The target is a GNAT superfamily N-acetyltransferase from Actinomycetes.

Target sequence: MKASTMPLREVPVDHHLARRAQRAYMEELHRRFGFAPGPLDAPEPGATYVVATAGIHPVAYGGIRPAVGHEDAIIEGAAEVKRMWVHPDWRGAGLGARVLSRLEELAAARGCAQMILDTNGALKEAISLYGRAGYQRIQRYNDNSEAELFFAKDLS

Starting minibinder: SKLDRELAKVLKEERDDYLEDLNTAYKKRGNYSKKEYIEKVKYIIQIYKDAVAEVLQMYETAKNQ

Modelled complex:
């Protein structure tokens, strides 16, 4: 199965595909960087995940939610990218870009004018993906103490 | 078939893992009333049933192609 034709599914955060993708992601972060596993994301209003599947198995995912800033204040007109992961066996074939593009389409369909995100500097593959997708560095917009880098992209 | 049983096992393990997360949130963190906890258990059981049906539908579709 080619990465260019792999099915993408829009699912809620607690769908078995999204939960299994999150666990695979957390295990990889722990193995590569020593990050402690945290709890899986809980359902929240307006959050959607996109999962790429090989059969019933998740091999890439990312999510969006309504953007929040300092003190969880809503940032109007912005969607926040949450989590970006591609299974190691599927890297280098454009699958991450397909997932991110689908998230951008979903955000635009919701009337958002902007995508924003925070990330950790250790996540080099995701940072490279954002750069290739036209994201620009911006100043910190939230209170997330684990975030080191902040990016935005206009959807117009 | 053997494939169907393996997939059902994977989904049952995921259901049980989600139920364990919920149990921890209820008993150790105090996140929910008893009524809320029972409703969330029912919800998780239902999404597992839906996931099994979804997997079976995907299998039937692939078999017919």
């Amino acid at each position: 199965m080619k990465a260019s034709t792999m099915p993408l599914r829009e699912v809620p955060v607690d769908h078995h595909l999204a939960r299994r993708a999150q666990r695979a992601y957390m295990e990889e972060l722990h193995r590569r960087f020593g990050f402690a596993p945290g709890p899986l994301d809980a359902p929240e209003p307006g959050a959607t995940y996109v999962v790429a599947t090989a059969g019933i198995h998740p091999v890439a995912y990312g999510g969006i939610r309504p953007a929040v800033g300092h003190e969880d204040a809503i940032i109007e007109g912005a969607a926040e990218v949450k989590r970006m992961w591609v299974h190691p066996d599927w890297r280098g074939a454009g699958l991450g870009a397909r997932v991110l593009s689908r998230l951008e389409e979903l955000a635009a369909a919701r009337g958002c004018a902007q995508m924003i995100l925070d990330t950790n500097g250790a996540l080099k593959e995701a940072i490279s993906l954002y750069g290739r997708a036209g994201y620009q560095r911006i100043q910190r917009y939230n209170d997330n103490s684990e975030a080191e880098l902040f990016f935005a992209k206009d959807l117009s | 078939s053997k494939l169907d049983r393996e997939l059902a096992k994977v989904l049952k393990e995921e259901r049980d893992d989600y139920l364990e997360d919920l149990n921890t949130a209820y008993k150790k963190r105090g996140n929910y009333s008893k009524k809320e906890y029972i409703e969330k258990v029912k919800y998780i059981i239902q999404i597992y049933k839906d996931a099994v049906a979804e997997v079976l539908q995907m299998y039937e579709t692939a078999k017919n192609q």

All structures and outcomes here were computed with a structural model and are plausible but untested predictions.

The first candidate was Y18G. Tyr18, on the binder's first helix, hydrogen-bonded to target Asp14 and lay against both that residue and Arg19. The mutant came out behind in the prediction. It could not be placed reliably, perhaps because glycine removes those contacts and also loosens a helix.

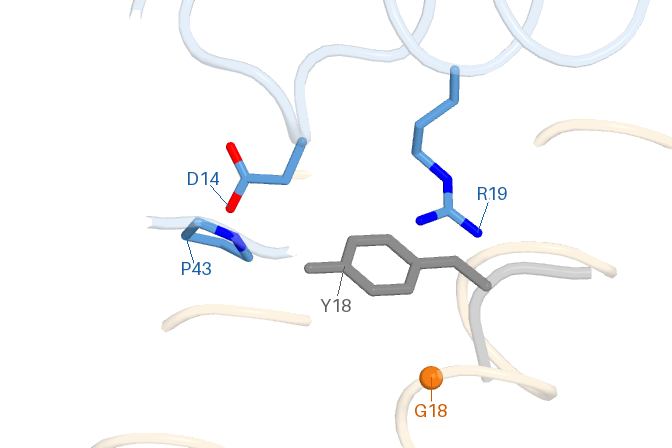
Y18G near target Asp14, Arg19 and Pro43, with the old side chain gray, the new one orange and target residues blue. Only one of the repeated predictions is pictured each time, with dashes for its possible hydrogen bonds; the description keeps to bonds found in a majority of the models.

Y18T replaced the same tyrosine with a smaller hydroxyl-bearing residue. The predicted effect was negative, again without a dependable pose. Threonine probably lacked the ring's reach and packing surface.

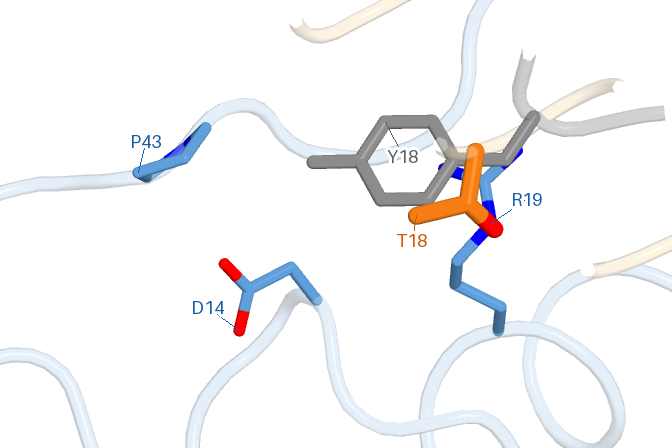
Y18T with target Asp14, Arg19 and Pro43.

On the second helix, E54K changed a glutamate that formed a salt bridge with target Arg9 and a hydrogen bond with His15. The calculation disfavored it and left its placement uncertain. A positive charge facing Arg9 would be expected to turn attraction into repulsion.

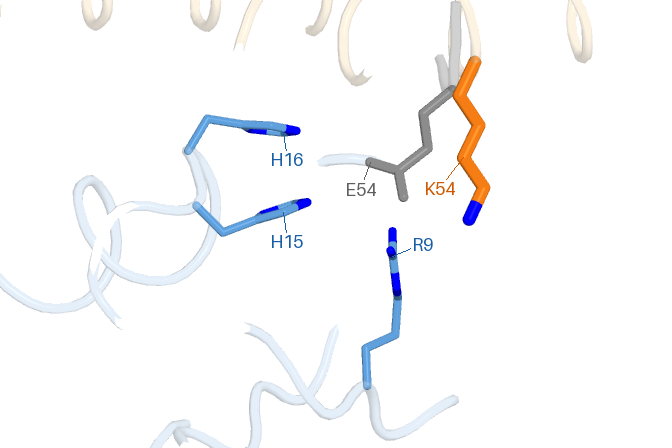
E54K laid onto the earlier pose, with target Arg9, His15 and His16.

D17S removed a first-helix aspartate that paired with target Arg19 and Arg23. The prediction was essentially unchanged, so the starting sequence remained the working design. Nearby binder acids may have compensated, though the pose was too uncertain to tell.

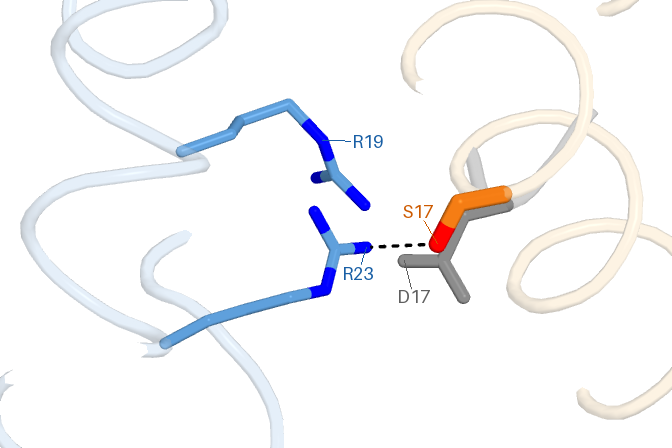
D17S with target Arg19 and Arg23.

I47Q altered a second-helix isoleucine that only grazed Asp14 in a target loop. This gave a large predicted gain and became the working design. Gln47 hydrogen-bonded to the Asp14 backbone, suggesting that an amide suited this polar spot better than a hydrocarbon. The interface also shifted: binder Glu6 and Glu54 gained hydrogen bonds to target His57 and His16, respectively, and binder Val10 took over from Leu7 against target Ile56. Binder Leu11 left target His16, and binder Glu14 lost its bridge to Arg23. The gain may reflect this whole rearrangement.

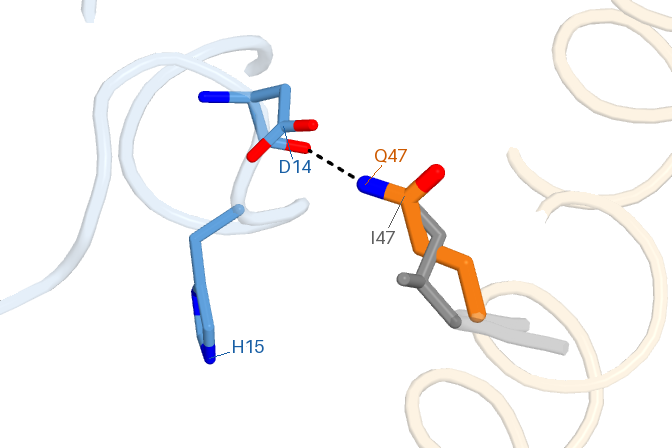
I47Q with target Asp14 and His15.

Next came L7E, at the first-helix leucine that now just brushed target Ile56. It underperformed badly in silico. Glu7 found no lasting partner, and although binder Tyr59 reached Ile56, the Glu6, Val10 and Glu54 contacts with target His57, Ile56 and His15, respectively, were lost. Leucine may have been supporting the binder's helices in a way a charged residue could not.

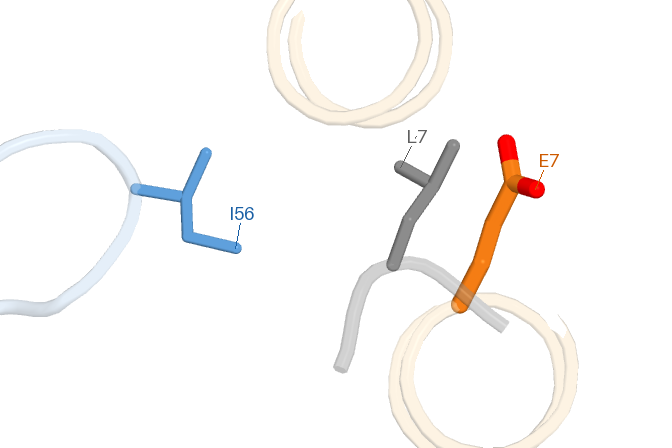
L7E with target Ile56.

A51G removed the second-helix methyl group that rested on target His16. The result was a predicted loss. Gly51 hardly reached the histidine, so the likely costs were poorer packing and a more flexible helix.

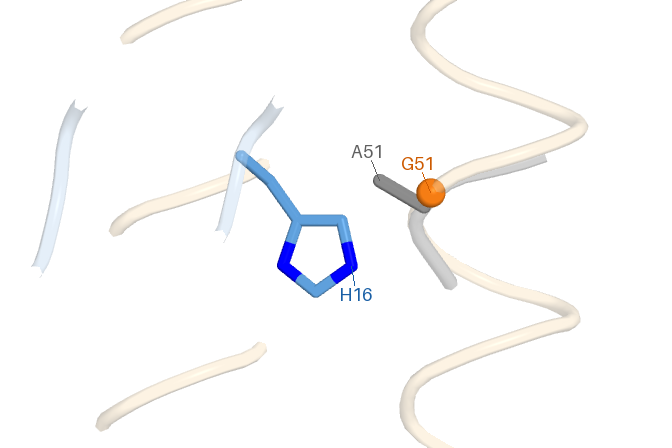
A51G with target His16.

Further along that helix, M58W replaced a methionine nestled against target Leu17, Thr53 and Ile56. The working design stayed ahead of it in the prediction. Trp58 lay on target Gly55 and Ile56, giving up Leu17 and Thr53. Binder Ala62 lost Gly55 and binder Glu54 lost His15, while new contacts, including a salt bridge from binder Glu13 to target Arg20, did not compensate. The rigid ring probably fitted this patch less well than a flexible chain.

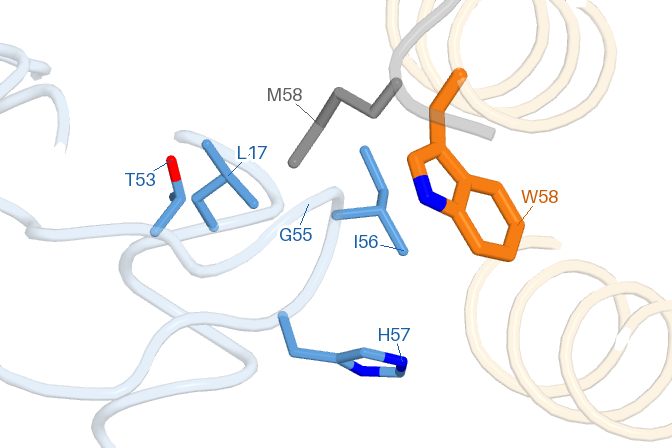
M58W with target Leu17, Thr53, Gly55, Ile56 and His57.

E14S shortened the binder's Glu14, which leaned on target His16 from the first helix. The calculation had no real preference, and the mutation was not kept. Ser14 made no persistent contact, so the glutamate's packing seemed dispensable. Binder Gln47 also lost its backbone hydrogen bond, a hint that this bond alone did not explain the benefit of I47Q.

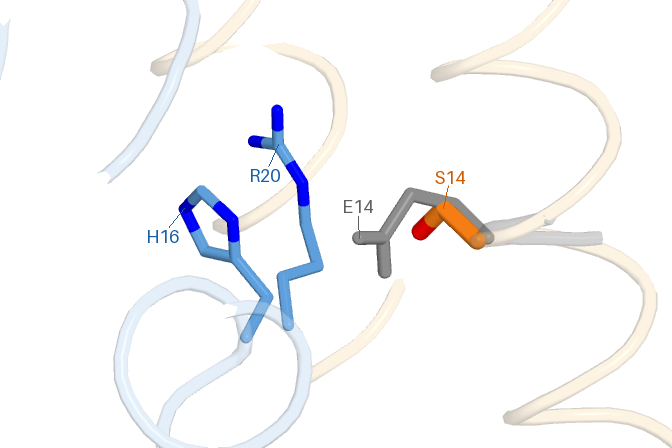
E14S with target His16 and Arg20.

A51Q put a longer, polar side chain where alanine met target His16. It was strongly disfavored by the calculation, and no trustworthy pose emerged. Taken with the glycine result, this suggested room for a methyl group but little more.

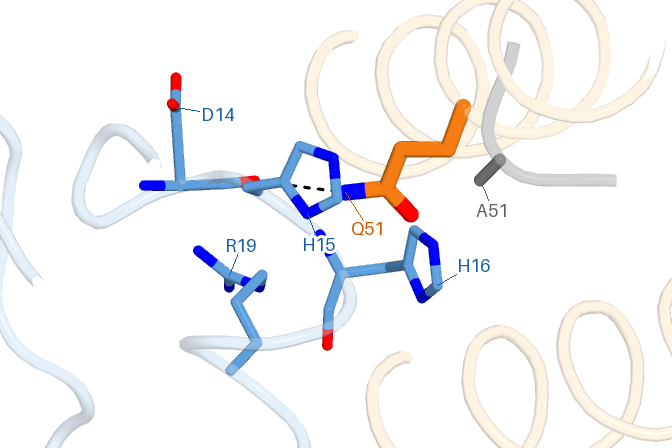
A51Q with target Asp14, His15, His16 and Arg19.

With E14W, the binder glutamate lying on target His16 became a tryptophan. The predicted effect was sharply negative, and the binder's position was unresolved. Since serine had been tolerated, excess bulk was a likelier cause than the missing charge.

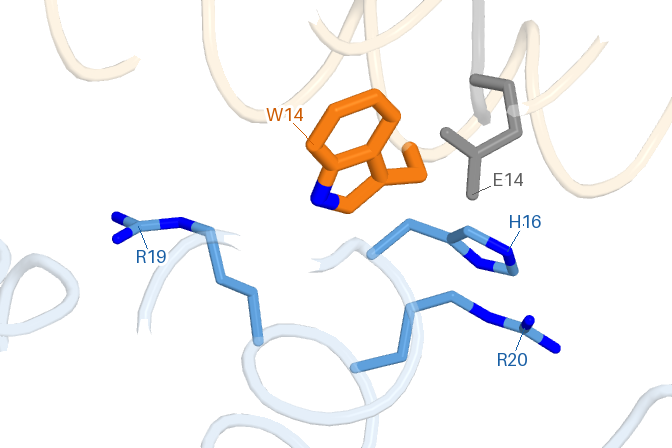
E14W with target His16, Arg19 and Arg20.

E54Y returned to the glutamate that bridged to target Arg9 and now hydrogen-bonded to both His15 and His16. This candidate came out far behind in the prediction. Tyr54 packed against target His16 and Leu17 and hydrogen-bonded to Thr53 and the Gly55 backbone, but the Arg9 bridge was gone. Binder Met58 also slipped off Thr53, and binder Ala62 off Gly55. As with lysine, losing the acid probably mattered, and the new contacts did not make up for it.

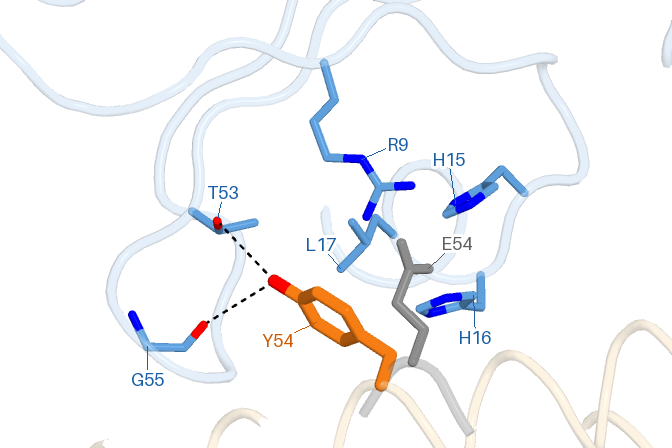
E54Y with target Arg9, His15, His16, Leu17, Thr53 and Gly55.

D21Y exchanged the first-helix aspartate paired with target Arg19 for an aromatic residue. A large predicted loss followed. Without a reliable pose, the lost salt bridge and the added bulk could not be separated as causes.

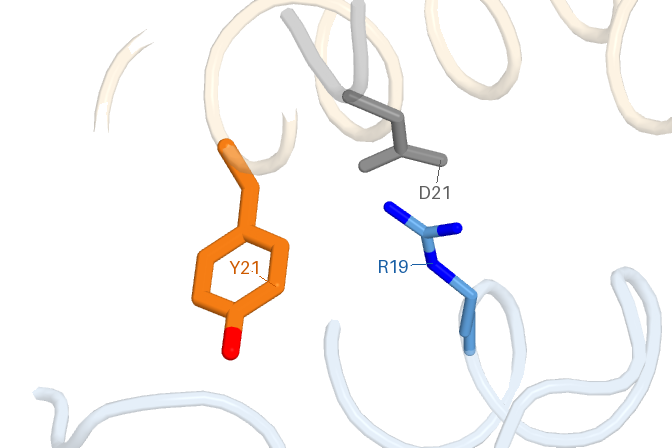
D21Y laid onto the earlier pose, with target Arg19.

Near the binder's N-terminus, E6F replaced a glutamate that lay against target His57 and hydrogen-bonded to it. The mutant underperformed by a wide margin in silico. Phe6 packed on target Arg20, Ile56 and His57 but could not keep the hydrogen bond. Binder Tyr18 regained its bond to target Asp14, while binder Val10, Glu14 and Gln47 lost their contacts with target Ile56, His16 and Asp14, respectively. The ring seemed to pull the binder into a less favorable position.

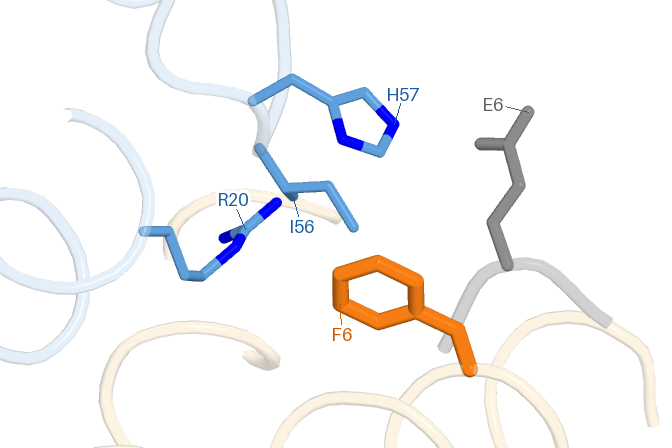
E6F with target Arg20, Ile56 and His57, the old binder laid onto the new pose.

E54D took one methylene from the glutamate that held target Arg9, His15 and His16. The calculation favored it, and it joined I47Q in the working design. Asp54 gave up the His15 bond but kept the Arg9 bridge and the His16 bond, and now also packed on His16. The shorter acid probably preserved the charge pairing while fitting more snugly.

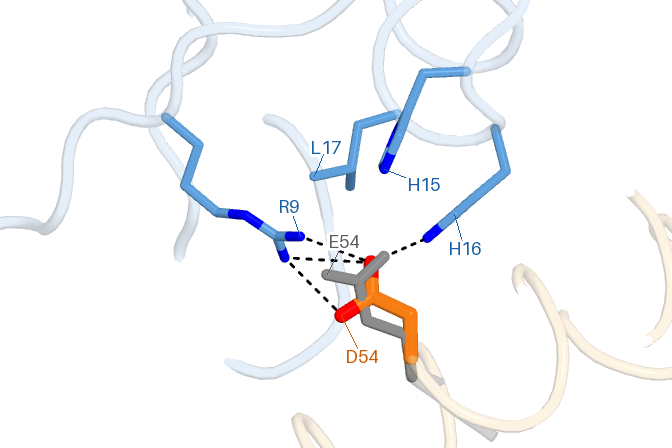
E54D with target Arg9, His15, His16 and Leu17.

V55R changed the neighboring valine, which only skimmed target His16, Arg20 and Ile56. The predicted effect was neutral, and valine stayed. Arg55 hydrogen-bonded to target His16 and the Ile56 backbone and packed on His16 and Leu17, but brought its positive charge close to Arg20. Binder Glu14 and Asp17 gained polar contacts with target His16 and Arg20, respectively, while binder Glu6 and Val10 lost packing on His57 and Arg20. Gains and costs apparently cancelled.

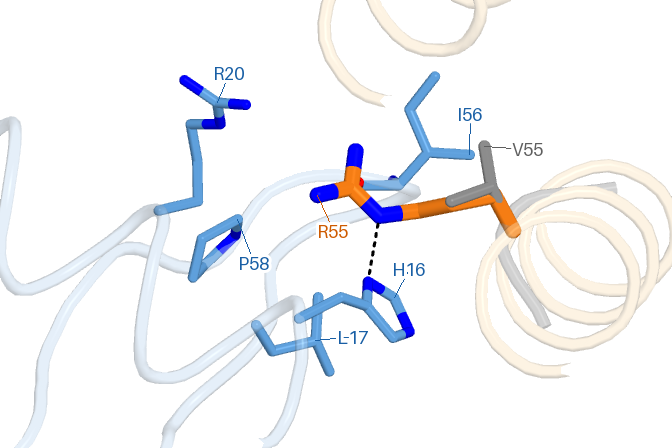
V55R with target His16, Leu17, Arg20, Ile56 and Pro58.

The best design overall was I47Q+E54D, which came out far ahead of the start in the prediction and had a confidently modelled interface.

Final minibinder: SKLDRELAKVLKEERDDYLEDLNTAYKKRGNYSKKEYIEKVKYIIQQYKDAVADVLQMYETAKNQ

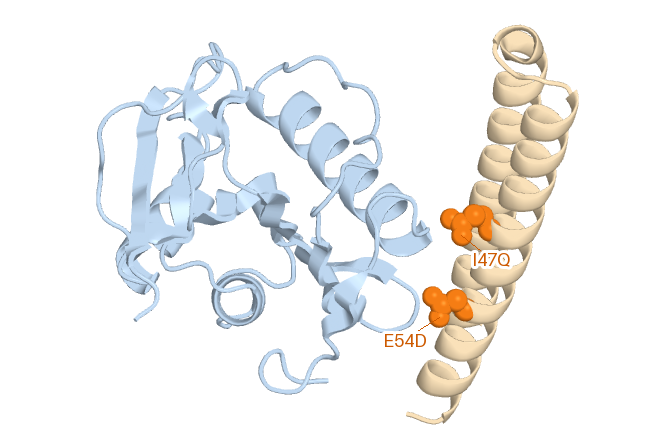
The final complex, with the target pale blue, the binder pale orange and the side chains changed by I47Q+E54D as orange spheres.

For this target, the predictions favored acids at binder positions 54, 21 and 6, facing target Arg9, Arg19 and His57, with aspartate preferred over glutamate at 54. They favored glutamine at 47 beside the target's Asp14 backbone, and close-fitting nonpolar side chains elsewhere: Ala51 against target His16, and Met58 against target Leu17, Thr53 and Ile56. Leu7 and Tyr18 were worth keeping although neither was a main contact in the final model, and Tyr18 was tested only in the starting design. Binder Val10, Tyr43 and Ala62 also met the target, at Arg20 and Ile56, Asp14, and Gly55, respectively, but were never varied.

Binder positions 14 and 17 tolerated serine, and 55 tolerated arginine, without predicted benefit. The calculations argued against aromatic rings at binder positions 6, 14, 21, 54 and 58, lysine at 54, glutamate at 7, glycine or threonine at 18, and glycine or glutamine at 51. Overall they favored well-placed charges and modest side chains over added bulk, even when that bulk made new contacts.